Engineer: A phenylalanine on a helix near the C-terminus is the landmark of this site on our target, GSK3-beta interaction protein from Diptera. The binder is a nanobody, numbered sequentially rather than by an antibody scheme.

Target: MSSNLPHFDTASDSPEPLLEWQDEAAAIIKDVENHVKHIQISSKLQSSKTEIFLNLTTLEEATFCIRISTEGFQIVGQLYDTIGSNDNTAVTYETPYALLNSVSERYVQSFGNGLTAALEKLISNE

Starting binder: QVQLVESGGGSVQAGGSLRLSCAASGRSISSYSMAWFRQAPGKERENVAVIVKIGSTTYYAESVKGRFTISRDNAKNTVYLQMNSLKPEDTAVYYCAAIEITNYNPSDIGVTLYWGQGTQVTVSS

Folding the sequences together gives this model.
């Protein structure tokens, strides 16, 4: 019922696949930006109807290039703006949170602090 | 829906180890992130460890990191807390909880909890 097709508005007057991926990437960046050192849409790797790329620096200062597509989230390189032949590109994550959990212990701790705060808030309101 | 029963509590000397188990019924634990909480006398209940359902990523309270390990066995529908290097301040009733995470945004995490009954852990100096 509440199928909601959320904020993807098919009546937009811009090319929908590029706008949808840019909007989706911007929403992801907003969600996680306080828990990483840097995350931004790649200005050098061209997006298309099927994909967009992000550059990520974790709190540990490790760098990654990430492909977002309908298949999910893949690490495609270990440097900004770079698509390598690393075997790790075979792993597809369902969410950006699962990807960050796999590559950044400090993101894991930051998420855990937020989760425990949410749990404590529920308990205190009992 | 999901029902949780903890076991494995007891008394142990400081420096010792205990392993808690949380047996689930009614629903599979593969559907939930799972957690252990504890409540010492006169204190509020606090989260000790979480294991997230996707990727089995774990989170620990700072006071137990490196000493406690949460794990799950979906085939046995059971979650475990291995507690090593126990200290008197770990004395508490330990509770298992199933967590239904309704929003994964780290700045606005939403959850619903389903609780077990608790098991007592006592650590003597």
């Amino acid at each position: 019922m509440s199928s909601n097709l959320p904020h993807f508005d098919t009546a937009s007057d811009s090319p929908e696949p590029l706008l949808e991926w840019q909007d989706e990437a911007a929403a992801i960046i907003k969600d996680v930006e306080n828990h990483v050192k840097h995350i931004q849409i790649s200005s050098k790797l061209q997006s298309s109807k099927t994909e967009i790329f992000l550059n990520l620096t974790t709190l540990e200062e490790a760098t990654f290039c990430i492909r977002i597509s309908t298949e999910g989230f893949q690490i495609v390189g270990q440097l900004y703006d770079t698509i390598g032949s690393n075997d790790n590109t075979a792993v597809t994550y369902e969410t950006p949170y699962a990807l960050l959990n796999s590559v950044s212990e400090r993101y894991v701790q930051s998420f855990g602090n937020g989760l425990t705060a949410a749990l404590e808030k529920l308990i205190s309101n009992e | 829906q999901v029902q949780l029963v903890e076991s494995g509590g007891g008394s142990v000397q400081a420096g010792g180890s205990l392993r808690l188990s949380c047996a689930a019924s009614g629903r599979s634990i593969s559907s939930y992130s799972m957690a252990w909480f504890r409540q010492a006398p006169g204190k509020e209940r606090e989260n000790v460890a979480v294991i997230v359902k996707i990727g089995s990523t774990t989170y620990y309270a700072e006071s137990v990191k490196g000493r406690f390990t949460i794990s799950r066995d979906n085939a046995k529908n059971t979650v475990y807390l291995q507690m090593n290097s126990l200290k008197p301040e770990d004395t508490a009733v330990y509770y298992c909880a199933a967590i239904e995470i309704t929003n994964y945004n780290p700045s606005d995490i939403g959850v619903t909890l389903y609780w077990g009954q608790g098991t007592q852990v006592t650590v003597s100096s």

Analyst: That landmark is target F111. Every structure and change in binding we discuss is computed, not measured.

Engineer: So if I introduce T57A in the binder's CDR2, does predicted binding go down?

Analyst: The starting binder has no reliable placement on the target, so T57 has no contacts to name. No, predicted binding holds steady. The alanine design is just as unsettled, and the starting sequence remains the parent.

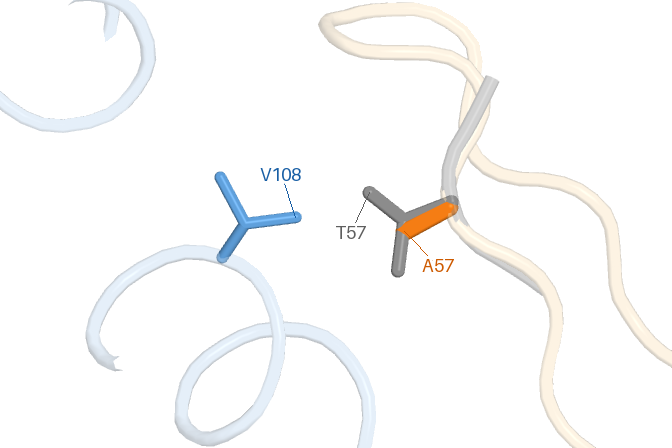
T57A near target V108, with the old binder overlaid on the new pose, the old side chain gray, the new one orange and target residues blue. Dashes in these pictures mark polar contacts in a single prediction; the discussion ignores those that don't recur across predictions.

Engineer: Does S56G, next door, help or hurt?

Analyst: S56 has no known partner either. The prediction is neither. Glycine allows more backbone freedom, but no definite pose emerges, and the parent stays.

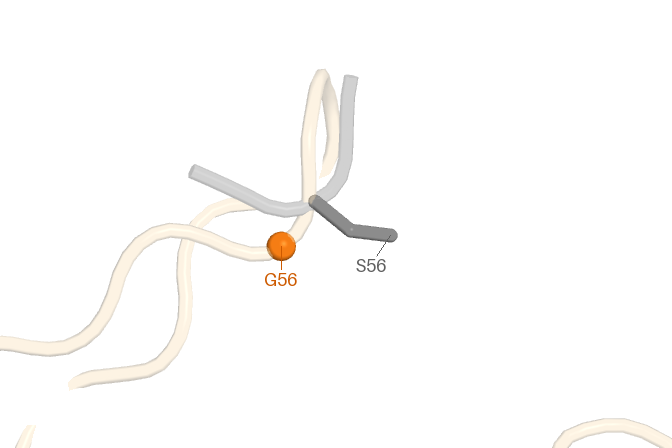
S56G, with no target residue near enough to draw.

Engineer: Might the T58S variant be expected to bind more poorly?

Analyst: The contacts of T58, also in CDR2, are likewise unknown. No, binding should be similar. Removing a methyl group leaves the placement uncertain, and threonine is kept.

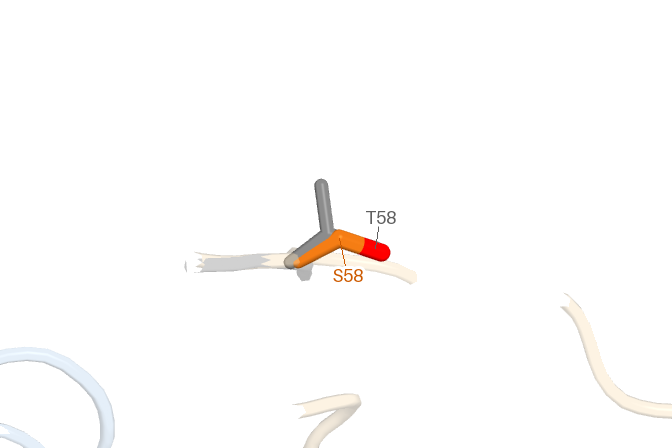
T58S, with the old binder overlaid on the new pose and no target residue within drawing range.

Engineer: Would I109R in CDR3 hurt the binder's grip?

Analyst: I109 has no assignable contacts in this parent. Yes, it is predicted to weaken binding and is dropped. A charge replaces a hydrophobic side chain, but without a trustworthy pose, contacts cannot explain the loss.

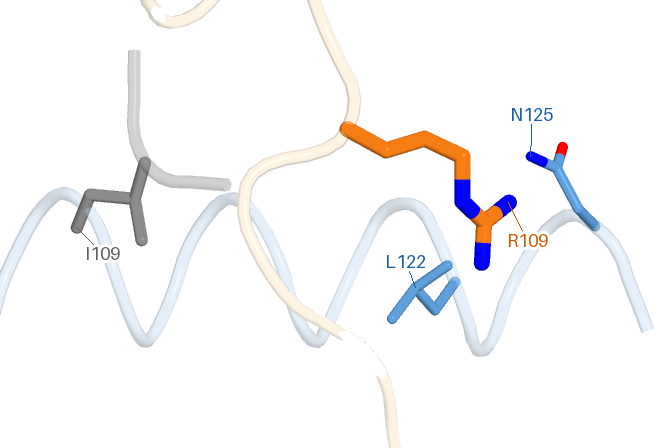
I109R near target L122 and N125, with the old binder overlaid on the new pose.

Engineer: Quick question: does L113F make it bind better?

Analyst: Binder L113 lies late in CDR3, its partners unresolved. No, modelled binding is worse. The phenylalanine design has no dependable pose to show why, and leucine stays.

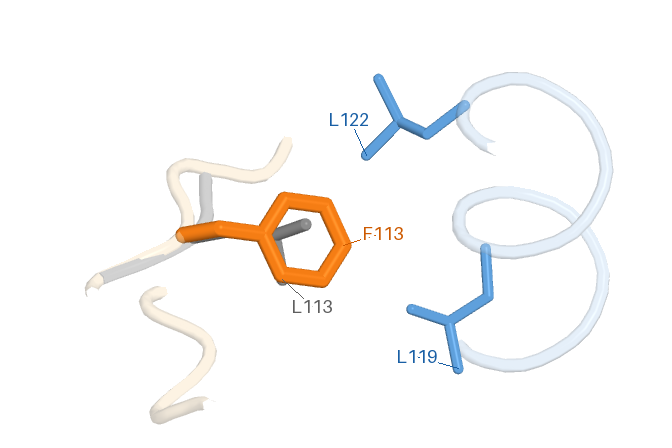
L113F near target L119 and L122, with the old binder overlaid on the new pose.

Engineer: And if I introduce L113Y, does binding go down?

Analyst: It replaces the same unplaced leucine. Yes, predicted binding drops, so the parent is unchanged. The pose is still uncertain, though the two results suggest this position dislikes aromatic bulk.

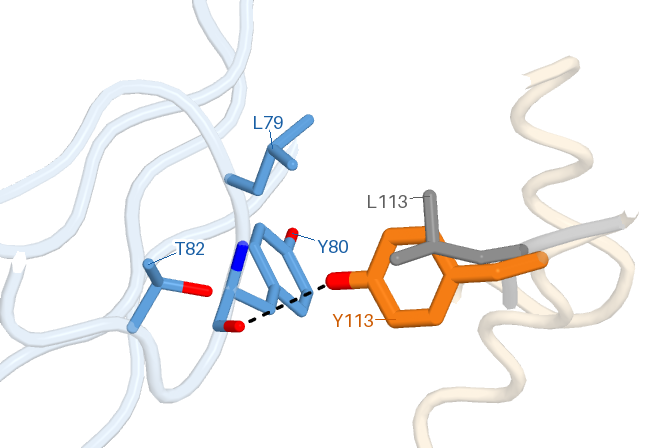
L113Y near target L79, Y80 and T82, with the old binder overlaid on the new pose.

Engineer: Does I54Y help or hurt?

Analyst: I54 is in CDR2, with no established contacts. The mutation helps in the prediction, and this design becomes the parent. There is now a credible pose, with binder Y54 against target T95 and A98. The broad ring may give the loop a surface to settle on.

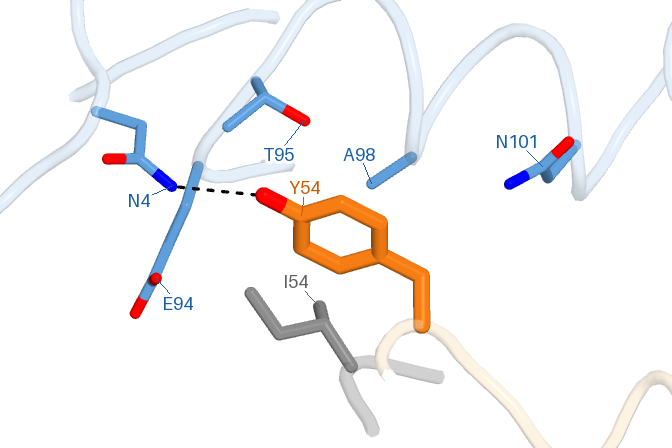
I54Y with target N4, E94, T95, A98 and N101.

Engineer: Might adding S107D be expected to weaken binding?

Analyst: Binder S107, in CDR3, hydrogen-bonds to target H35. No, the design should bind far better, and it is carried forward. D107 hydrogen-bonds to both N34 and H35 in a target loop and also rests against H35. Its two acceptor oxygens probably bridge those residues better than serine's single hydroxyl can.

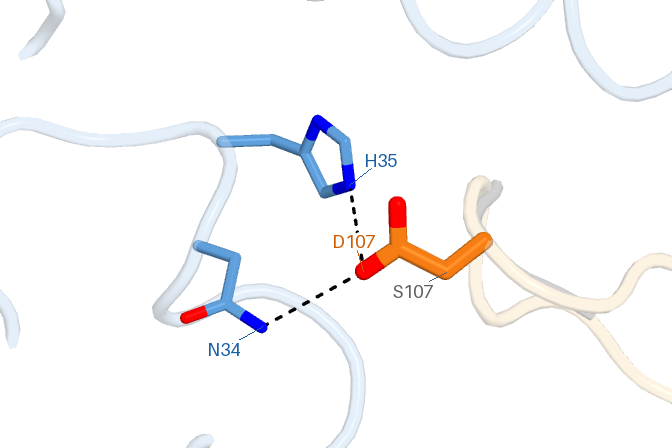
S107D with target N34 and H35.

Engineer: Would Y54F+P106W+D107N hurt the grip?

Analyst: Binder Y54 touches target T95 and A98, and binder D107 holds N34 and H35. Binder P106 nestles among target H35, Y107, S110 and F111. Yes, predicted binding weakens sharply, and the parent stands. The design no longer has a reliable pose. Tryptophan may crowd the proline's niche, or the lost charge or hydroxyl may matter, but these effects cannot be separated.

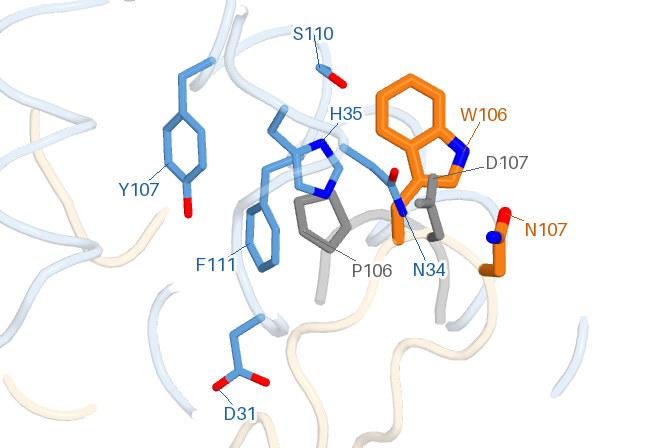
P106W+D107N with target D31, N34, H35, Y107, S110 and F111.

Engineer: Does P106G by itself make it bind better?

Analyst: That removes the CDR3 ring lying against target H35, Y107, S110 and F111. No, computed binding is far worse, so proline stays. G106 makes only a backbone hydrogen bond to H35. Binder Y54 and Y104 gain contacts with target Y97 and D31, respectively, but binder D107 loses its hydrogen bond to H35, and binder Y59 loses one to the target G112 backbone. Proline probably supplies both packing and a stiff loop shape.

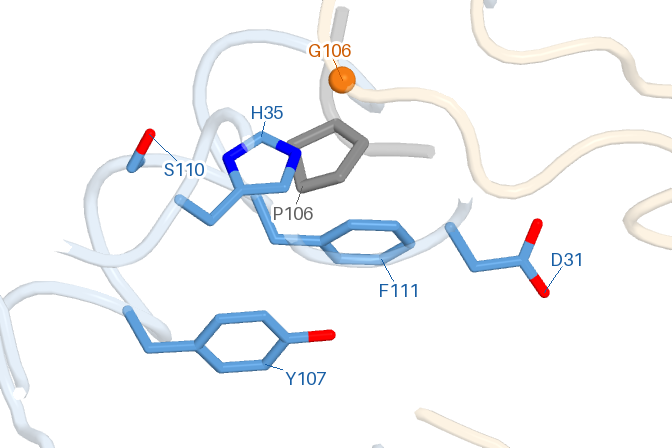
P106G with target D31, H35, Y107, S110 and F111.

Engineer: So if I introduce I109M, does binding go down?

Analyst: In this parent, binder I109 lies against target F111, G114, L115 and A118. No, predicted binding goes up, giving a new parent. M109 keeps those partners except A118, while binder V52 gains target F111 and binder Y54 gains target Y97 and N101. The flexible, unbranched side chain may let the binder seat more comfortably along the helix.

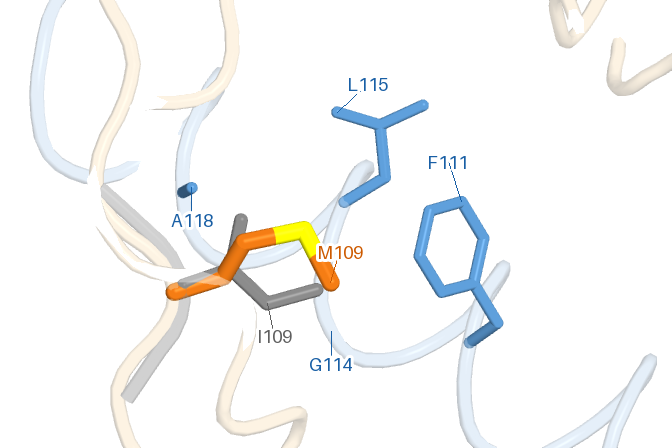
I109M with target F111, G114, L115 and A118.

Engineer: Does M109V help or hurt?

Analyst: The methionine touches target F111, G114 and L115. Replacing it hurts predicted binding, so M109 is retained. Valine touches these and A118 too, but binder V52 loses F111, and binder Y54 loses target Y97 and a hydrogen bond to T95. Valine and isoleucine both branch near the backbone, which may hinder seating elsewhere despite the extra local contact.

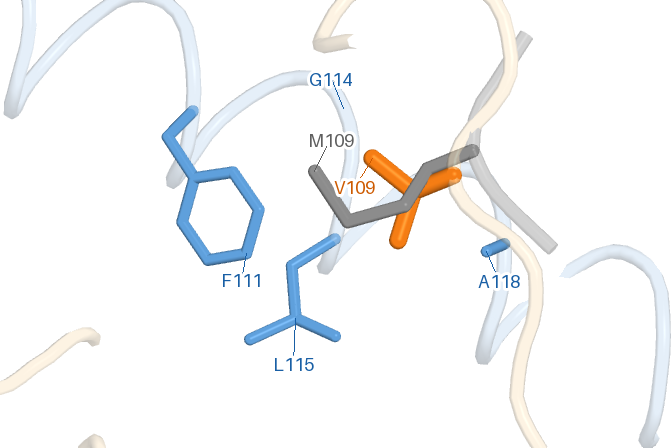
M109V with target F111, G114, L115 and A118.

Engineer: Might K53Y+T57F+Y104V be expected to bind more poorly?

Analyst: In CDR2, K53 has no consistent partner and T57 touches target V108. In CDR3, Y104 leans on target Y97 and F111. No, this design should bind better, and it becomes the parent.

The pose shifts. Binder Y53 hydrogen-bonds to target N101 and meets F111, while binder F57 covers target Q109, G112 and N113. Binder V104 fits among target D31, V32, H35, Y97 and F111, its backbone hydrogen-bonding to D31 and H35. Binder Y54 trades target T95, Y97 and A98 for V108. The smaller valine may let CDR3 approach as the new rings cover helical surface, but no mutation can be credited alone.

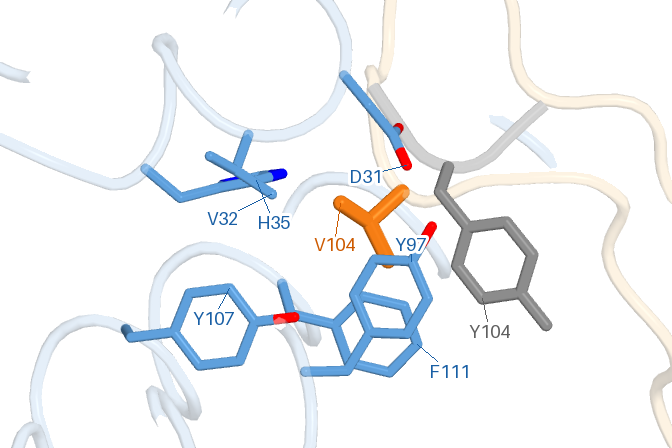
Y104V with target D31, V32, H35, Y97, Y107 and F111.

Engineer: Would Y54F+F57L+N105H hurt the grip?

Analyst: Binder Y54 now touches target N101 and V108, and binder F57 touches Q109, G112 and N113. In CDR3, N105 hydrogen-bonds to target D31, N34 and the K30 backbone. Yes, binding is predicted to be much weaker, and the mutations are discarded. No dependable pose remains. Histidine may disrupt the asparagine's network, though the smaller leucine or missing hydroxyl could also be responsible.

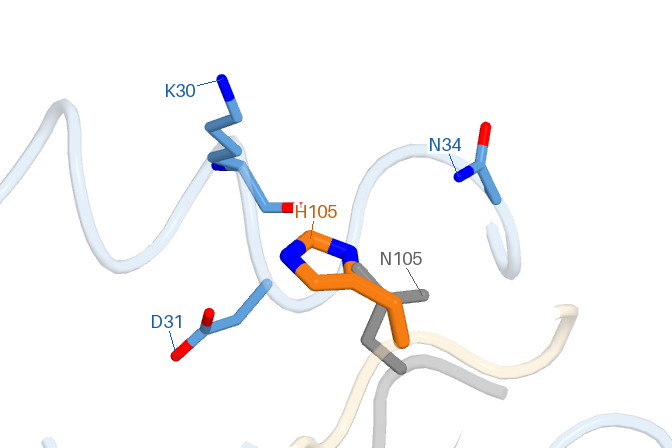
N105H with target K30, D31 and N34.

Engineer: Does V50Y make it bind better?

Analyst: V50, in CDR2, rests against target L119. No, modelled binding is far worse, and valine stays. Y50 contacts target L115, T116 and L119 and hydrogen-bonds to T116 and the G112 backbone. However, the pose shifts: binder V52 loses target F111, Y53 loses its bond to target N101, and Y54 loses target V108. The large ring probably makes its contacts by displacing its neighbours.

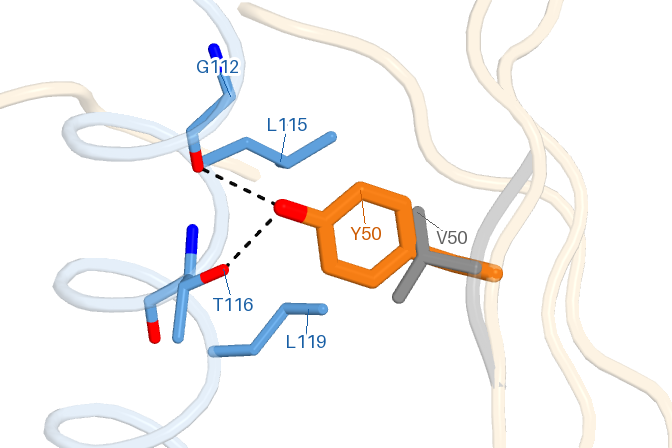
V50Y with target G112, L115, T116 and L119, with the old binder overlaid on the new pose.

Engineer: Where does that leave the binder?

Analyst: The best design carries K53Y+I54Y+T57F+Y104V+S107D+I109M. It is predicted to bind far better than the start, with a confidently modelled interface.

Final binder: QVQLVESGGGSVQAGGSLRLSCAASGRSISSYSMAWFRQAPGKERENVAVIVYYGSFTYYAESVKGRFTISRDNAKNTVYLQMNSLKPEDTAVYYCAAIEITNVNPDDMGVTLYWGQGTQVTVSS

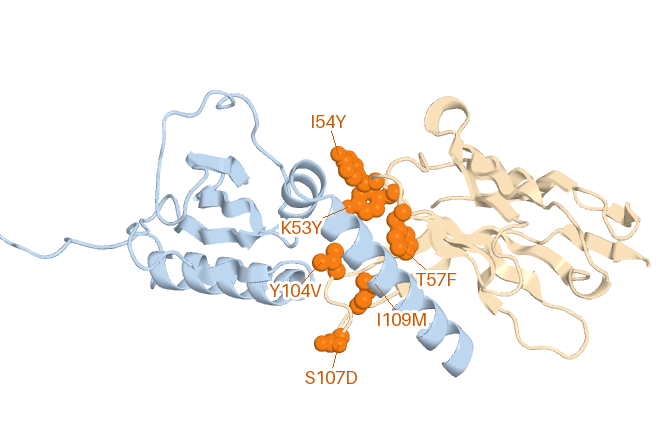
The final complex, with the target pale blue, the binder pale orange and side chains that differ from the start as orange spheres.

Engineer: What does this target want from a binder?

Analyst: The predictions favor hydrophobic cover around target F111, supplied by binder V52, Y53, I101, V104 and M109. Farther along that helix, binder V50, I99, V111 and L113 cover the strip formed by target L115, L119 and L122, while framework F37 and W115 meet target I123. The favored CDR2 has aromatics at 53, 54 and 57, although only Y54 shows a benefit by itself.

At target K30, D31, N34 and H35, the predictions favor hydrogen bonding from CDR3, through the backbone at 104, asparagine at 105 and aspartate at 107, with proline at 106 probably holding the shape.

They prefer methionine at binder 109 to isoleucine or valine, and they disfavor arginine there, glycine at 106, tyrosine at 50 and, at least in the starting binder, aromatics at 113. Avoid gaining contacts at one position at the expense of the fit around it.